A lone tyrosine stands among the leucines, methionines and arginines of a mostly helical site on the target, D-arabinose 5-phosphate isomerase from Methanomassiliicoccales.

Target sequence: MVDIEKSFQETLVGDVYEILVQEPVVIRQGTKIRDAIEEMLRNPTSHVVYVVDDDMKLVGAVTTAAVLEMIGYKVGVMGASTLSFLRFMRDTLKDDIDSAMRKVSSVKRETRITDALNIMIKNRWDSLPVVDDEGRLVGELVSLELFHKGKDLFE

Starting 65-residue minibinder: SNIYLTPKVISNMRKIVKIVKSPDSSDEAKAEVDRLMSEVLEDVEEQNGAEALEEAVLIIFEMMA

Here is the predicted structure of the unmutated complex.
Amino acid sequence: MVDIEKSFQETLVGDVYEILVQEPVVIRQGTKIRDAIEEMLRNPTSHVVYVVDDDMKLVGAVTTAAVLEMIGYKVGVMGASTLSFLRFMRDTLKDDIDSAMRKVSSVKRETRITDALNIMIKNRWDSLPVVDDEGRLVGELVSLELFHKGKDLFE
Amino acid sequence: SNIYLTPKVISNMRKIVKIVKSPDSSDEAKAEVDRLMSEVLEDVEEQNGAEALEEAVLIIFEMMA
């Protein structure tokens, strides 16, 4: 239960952590794109795989949309043959995840929830990575739950 | 998983991979891959059920790698 005495402007990610922050889907830097696809298929409720280094520090993210664009889904929609799709996949699957990942903004437990919402809206992201003071990935703030809970809490 | 692949399915998967690895981009090659893939997916679904289709595609990806 969010502390109702705290104004919306004062609510922090940490205040709603147990409600709105879930385990992130994670893969190590230097892993192949195939492995990211397998993690996405294993975790169908998440649209993002976060890339971390050996110290669990966040390096980037790979979204479902970015993977589909890279692996030639748009080529298939444009009437490309199965052969063209499979050749694109063959080449793409061998690439390091670094070629597919993007830099992402992160939040901390001390981040205001309104700032997190602004980041999500501005970038059209469904979720945000939560990091500690060393930049280590510790969670995923989920936007769908945030909108539902925010609506209920502040009306 | 317990996917069952008949010799026909395996042979067709190998034919797909051979064309993928070749430089052939003719309309004939495209049509042959479409036909082979349709046959593979139909056979796998008939022999294993629809849940095996994803695994069959992943096997083809591994064969291409």

All structures and binding changes are computed, not measured in a laboratory. Mutations are always in the binder, and the residues they contact are the target's.

## Variant 1

Valine 20 and valine 33 become alanine, serine 22 tyrosine and lysine 30 glutamate. The original residues contact target Ser81, Thr82, Leu83, Leu86, Arg87 and Arg90. As a result of these mutations, predicted affinity decreases. No reliable binding mode emerges, perhaps because alanines cover Leu83 poorly.

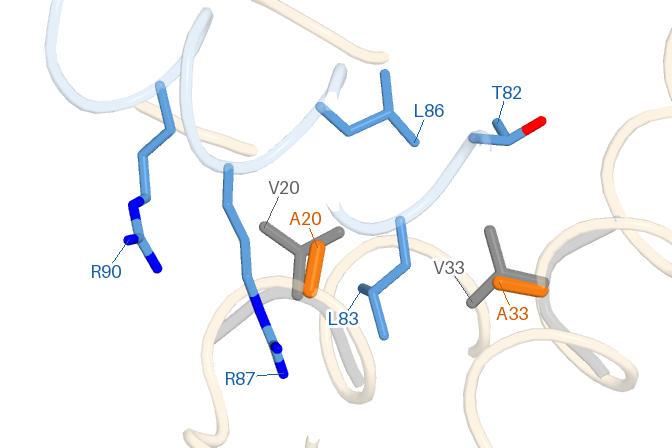
Valines 20 and 33 to alanine, overlaid on the earlier pose near target Leu83, with old side chains gray, new ones orange and target residues blue. Dashes in these pictures mark polar contacts in a single prediction; only those that persist from model to model count as bonds in the text.

## Variant 2

Isoleucine 19 becomes lysine, valine 33 and methionine 37 phenylalanine, and phenylalanine 61 tryptophan. The first three contact the target between Thr82 and Arg87, while Phe61 meets Met89 and Leu93. These changes greatly decrease predicted affinity. The binder cannot be placed reliably, possibly because of crowding.

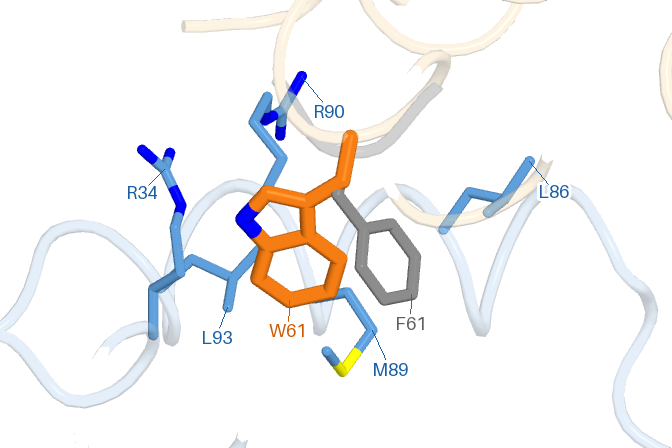
Phenylalanine 61 to tryptophan, overlaid on the earlier pose near target Met89 and Leu93.

## Variant 3

Valine 20, against target Leu83, Leu86 and Arg87, and leucine 58, without a stable partner, both become phenylalanine. Predicted binding, given this pair, drops sharply. The pose is too uncertain to show why.

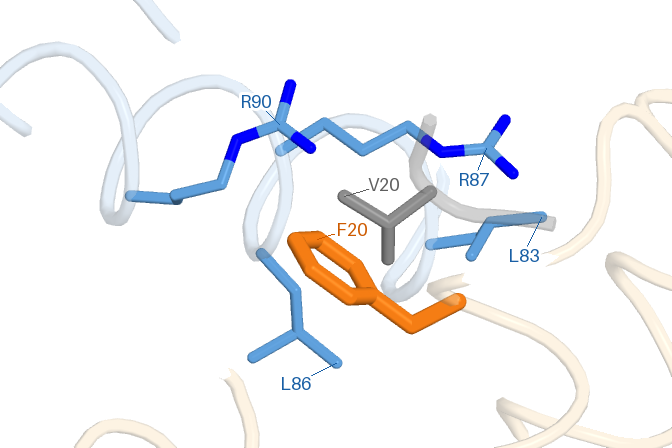
Valine 20 to phenylalanine near target Leu83, Leu86 and Arg87.

## Variant 4

Glutamate 54, against target Leu41, becomes phenylalanine, and phenylalanine 61, against Met89 and Leu93, becomes threonine. With these mutations, predicted affinity holds, and the starting design stays. Phe54 reaches Ile37, Val67, Leu68 and Ile71, and Thr61 hydrogen-bonds to Arg34. Contacts lost by binder Val20 and Met64 may offset these gains.

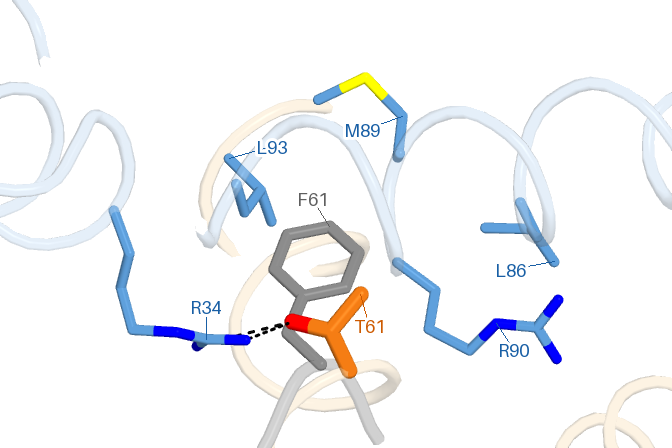
Phenylalanine 61 to threonine near target Arg34 and Leu93.

## Variant 5

Leucine 58, still unpartnered, becomes phenylalanine, and glutamate 62, near target Glu38, becomes leucine. The change increases the binder's predicted affinity, giving the best design so far. Phe58 nestles among Ile37, Met40, Leu41, Thr64, Val67 and Leu68, while Leu62 meets Ile37, Glu38 and Leu41. Covering this hydrophobic patch and relieving charge repulsion may both contribute.

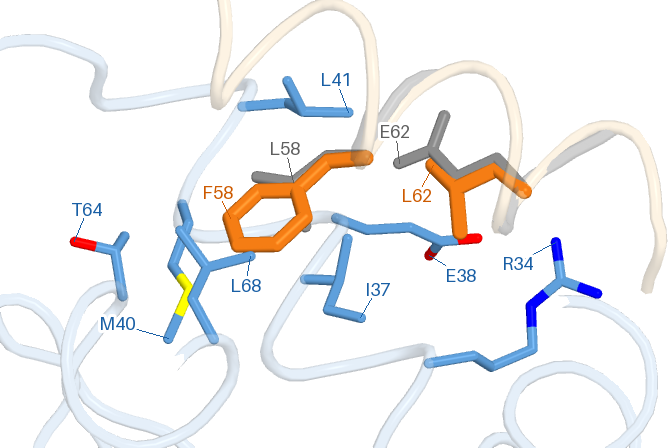
Leucine 58 to phenylalanine and glutamate 62 to leucine near target Ile37, Glu38 and Leu41, with the old binder overlaid on the new pose.

## Variant 6

Valine 20, against target Leu83, Leu86 and Arg87, becomes phenylalanine, and methionine 64, against Leu86 and Arg90, becomes isoleucine. Modelled binding drops. Both positions keep their packing partners, but backbone hydrogen bonds from binder positions 19 and 20 to the target arginines disappear, a possible cause.

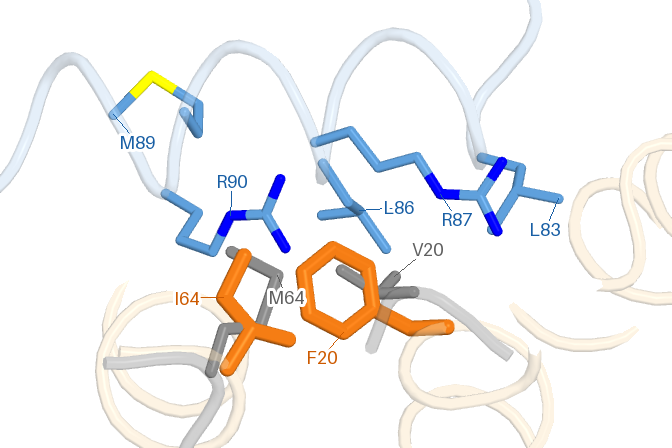
Valine 20 to phenylalanine and methionine 64 to isoleucine near target Leu86, Arg87 and Arg90.

## Variant 7

Glutamate 54, now against target Leu68, and methionine 64, against Leu86 and Arg90, both become isoleucine. As a result, predicted affinity increases, and both carry forward. Their partners are unchanged, while binder Ile60 gains Leu86 and Phe58 loses Leu68. Nonpolar packing may improve, though neither mutation is tested alone.

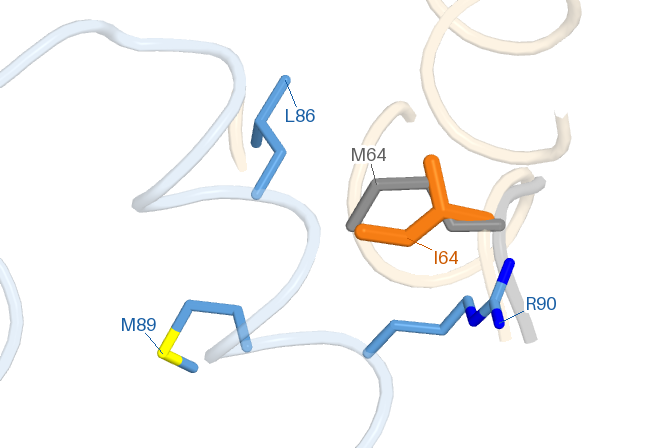
Methionine 64 to isoleucine near target Leu86, Met89 and Arg90.

## Variant 8

Glutamate 39 becomes leucine and glutamine 47 aspartate, both outside the interface. Isoleucine 54, against target Leu68, becomes glutamate, and leucine 62, against Ile37, Glu38 and Leu41, becomes glutamine. The set decreases computed affinity. Glu54 has no stable contact, and Gln62 trades packing for a hydrogen bond to the Arg34 backbone, probably a poor exchange.

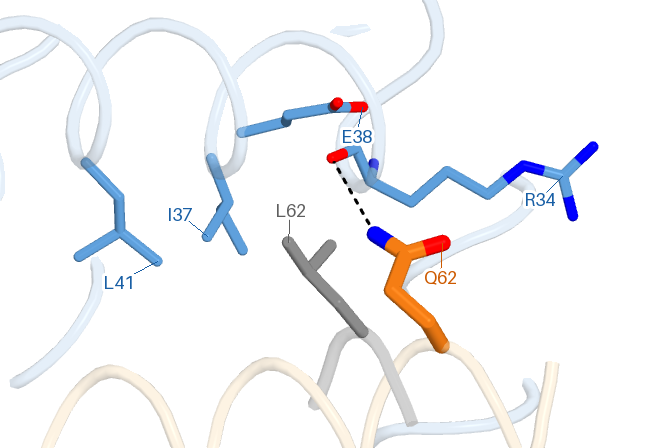
Leucine 62 to glutamine near target Arg34, Ile37 and Glu38.

## Variant 9

Serine 22, whose backbone hydrogen-bonds to target Arg87, becomes glutamate, and phenylalanine 58, against Ile37, Met40, Leu41 and Val67, becomes tyrosine. Predicted binding drops. The unchanged contacts offer no explanation, although burying a hydroxyl among nonpolar side chains may be costly.

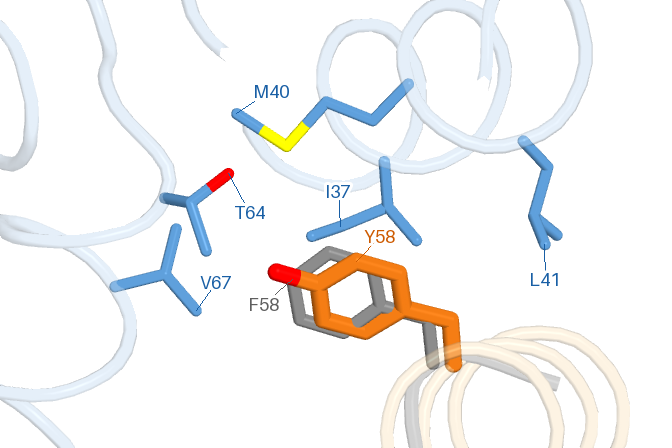
Phenylalanine 58 to tyrosine near target Ile37, Met40, Leu41 and Val67.

## Variant 10

Valine 20 becomes phenylalanine, aspartate 34 and isoleucine 54 glutamate, and phenylalanine 61 alanine. Beforehand, Val20 touches target Leu83, Leu86 and Arg87; Asp34 hydrogen-bonds to Thr82; Ile54 meets Leu68; and Phe61 contacts Ile71, Phe85, Leu86, Met89 and Leu93. As a result of the four mutations, predicted affinity increases, and all carry forward.

Phe20 lies against Leu86, Arg87 and Arg90, Glu34 only grazes Gly79 through Thr82, Glu54 meets Leu68 and Tyr73, and Ala61 keeps Met89 and Leu93. Binder Val57 gains Tyr73 and Met89, and binder Leu41 gains Val77. A smaller residue 61 may let the binder settle differently and accommodate Phe20, which accompanies predicted losses in variants 3 and 6.

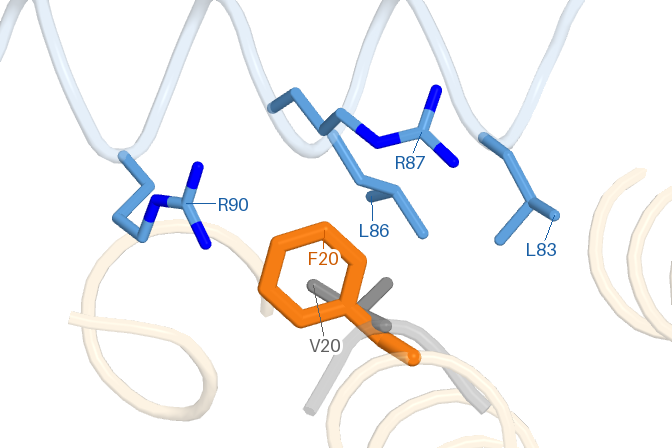
Valine 20 to phenylalanine near target Leu86, Arg87 and Arg90.

## Variant 11

Phenylalanine 20 becomes aspartate, glutamate 54 leucine, leucine 62 histidine and alanine 65 tyrosine. The first two hold the contacts just described, Leu62 touches target Ile37 and Glu38, and Ala65 grazes Arg34 and Leu93. The changes greatly decrease predicted affinity. No dependable pose remains, and polar residues at packing positions 20 and 62 may contribute.

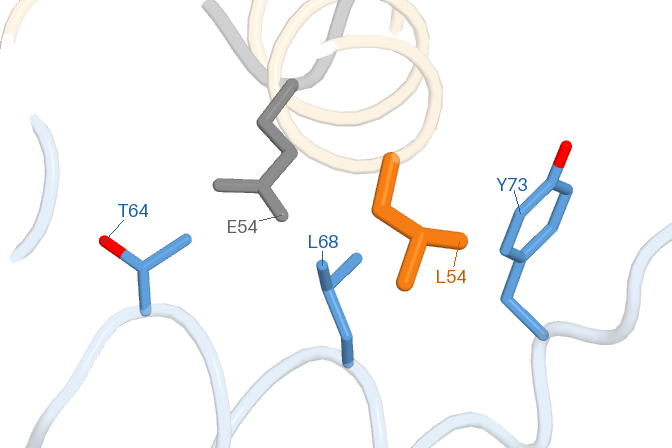
Glutamate 54 to leucine near target Leu68 and Tyr73.

## Variant 12

Isoleucine 16, grazing target Leu86, becomes arginine, and glutamate 54, against Leu68 and Tyr73, becomes leucine. Expected binding drops steeply, and the pose is again uncertain. Leu54 is shared with variant 11, but Arg16 could equally disturb the binder's own packing.

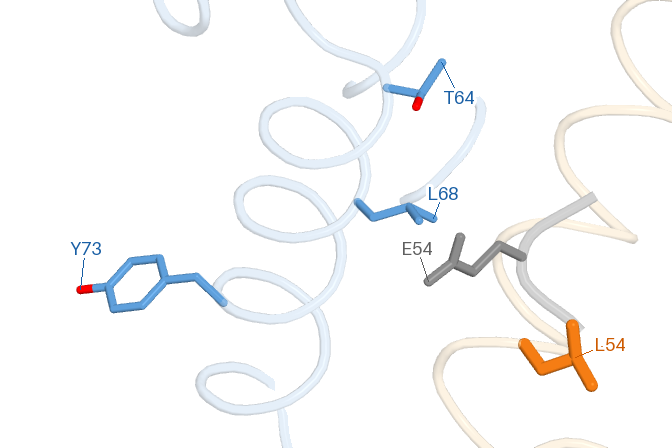
Glutamate 54 to leucine near target Thr64, Leu68 and Tyr73.

## Variant 13

Glutamate 39 to leucine and glutamine 47 to aspartate alter residues without stable target contacts. With this pair, predicted affinity holds, and neither is kept. Both remain outside the interface, though binder Lys30 gains Leu83. This suggests that the decline in variant 8 comes from position 54, 62 or both.

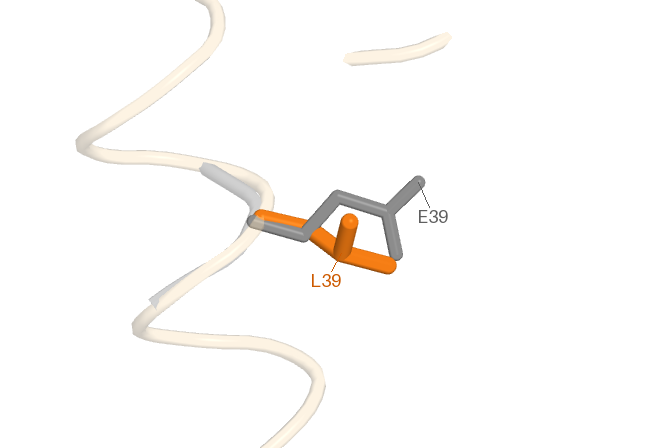
Glutamate 39 to leucine, with no target residue nearby.

## Variant 14

Phenylalanine 20, against target Leu86, Arg87 and Arg90, returns to valine, and leucine 62, against Ile37 and Glu38, becomes methionine. The change decreases modelled affinity. Met62 keeps both partners and backbone hydrogen bonds to the arginines return, but binder Leu41, Glu54 and Val57 lose Val77, Tyr73 and Met89, respectively. Here that packing appears to outweigh the bonds.

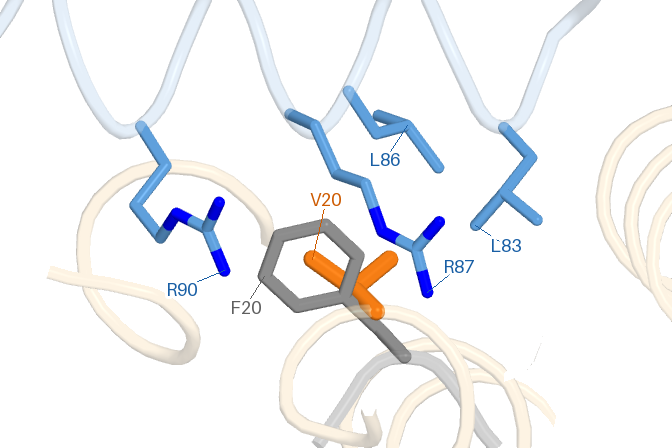
Phenylalanine 20 to valine near target Leu86, Arg87 and Arg90.

## Variant 15

Glutamate 54 becomes glutamine, valine 57 tyrosine, phenylalanine 58 valine and isoleucine 59 methionine. Glu54 touches target Leu68 and Tyr73; Val57 meets Tyr73, Phe85 and Met89; Phe58 covers the patch around Met40; and Ile59 meets Leu41. Predicted binding drops sharply. Gln54 keeps its partners, Tyr57 exchanges Met89 for Val77, and Met59 disengages. Val58 retains only Leu41 and Leu68, making the missing ring a likely contributor.

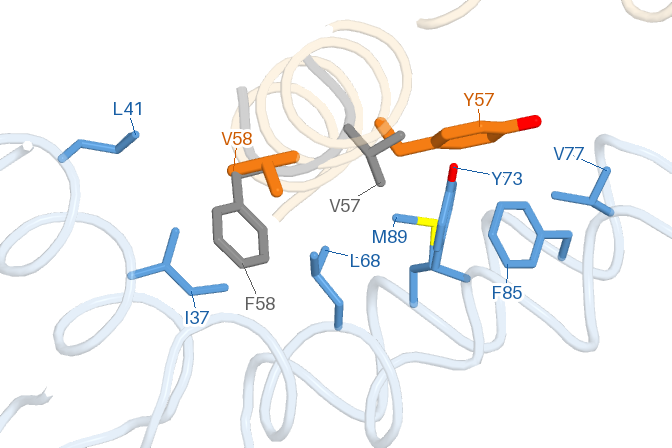
Phenylalanine 58 to valine and valine 57 to tyrosine near target Leu41, Leu68 and Tyr73.

## Variant 16

Glutamate 34, grazing target Gly79 through Thr82, becomes phenylalanine, and isoleucine 60, brushing Leu86 and Met89, becomes arginine. As a result, predicted affinity decreases greatly. No reliable complex emerges, perhaps because a charge sits poorly beside those nonpolar residues.

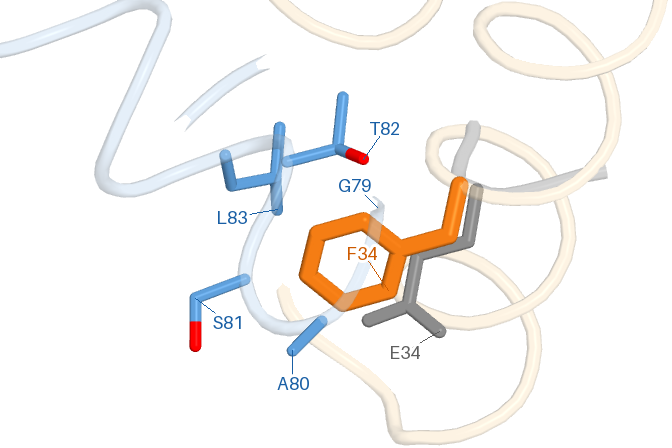
Glutamate 34 to phenylalanine, overlaid on the earlier pose near target Gly79 through Leu83.

## Variant 17

Leucine 53, grazing target Tyr73, becomes valine, and leucine 62, against Ile37 and Glu38, becomes tyrosine. The pair greatly decreases computed affinity. Val53 still grazes Tyr73, while Tyr62 exchanges Ile37 for Leu41, and binder Glu55 and Val57 lose Leu41 and Met89, respectively. The bulky ring may displace the binder's third helix.

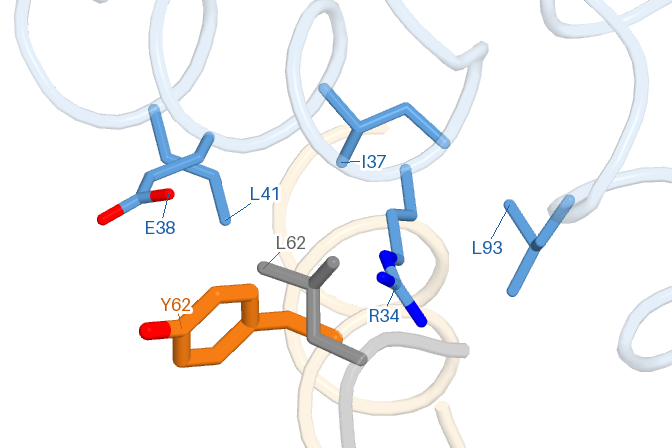
Leucine 62 to tyrosine near target Ile37, Glu38 and Leu41.

## Final design

Variant 10 is best overall, with far stronger predicted binding than the start. It carries the new residues Phe20, Glu34, Phe58, Ala61, Leu62 and Ile64.

Final sequence: SNIYLTPKVISNMRKIVKIFKSPDSSDEAKAEVERLMSEVLEDVEEQNGAEALEEAVFIIALMIA

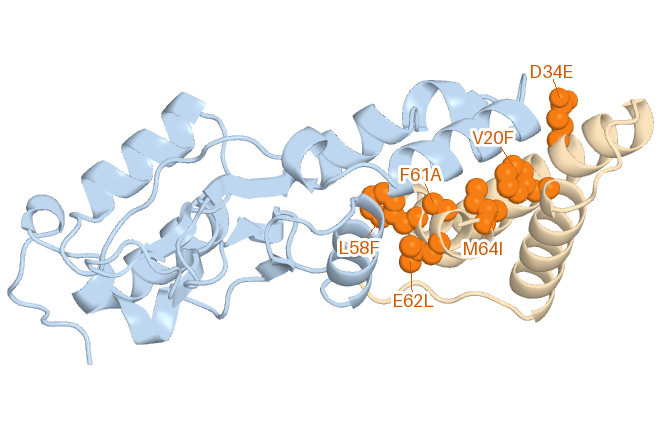
The final complex, with the target pale blue, the binder pale orange and mutated side chains as orange spheres.

The predictions favor a mainly hydrophobic face on the binder's third helix: phenylalanine at 58 for the target patch around Ile37, Met40 and Val67, leucine at 62 beside Ile37 and Glu38, and aliphatic residues at 57, 61 and 64 around Met89. On the first helix, phenylalanine at 20 is favored against target Leu86, Arg87 and Arg90, but only alongside binder Glu34, Glu54 and Ala61. On the second, binder Val33 and Met37 cover target Thr82.

Because mutations are always combined, individual preferences remain inferences. With that caveat, the predictions disfavor valine or tyrosine at binder position 58, charged, polar or aromatic residues at 62, aspartate at 20, and positive charges replacing the isoleucines at 16, 19 and 60.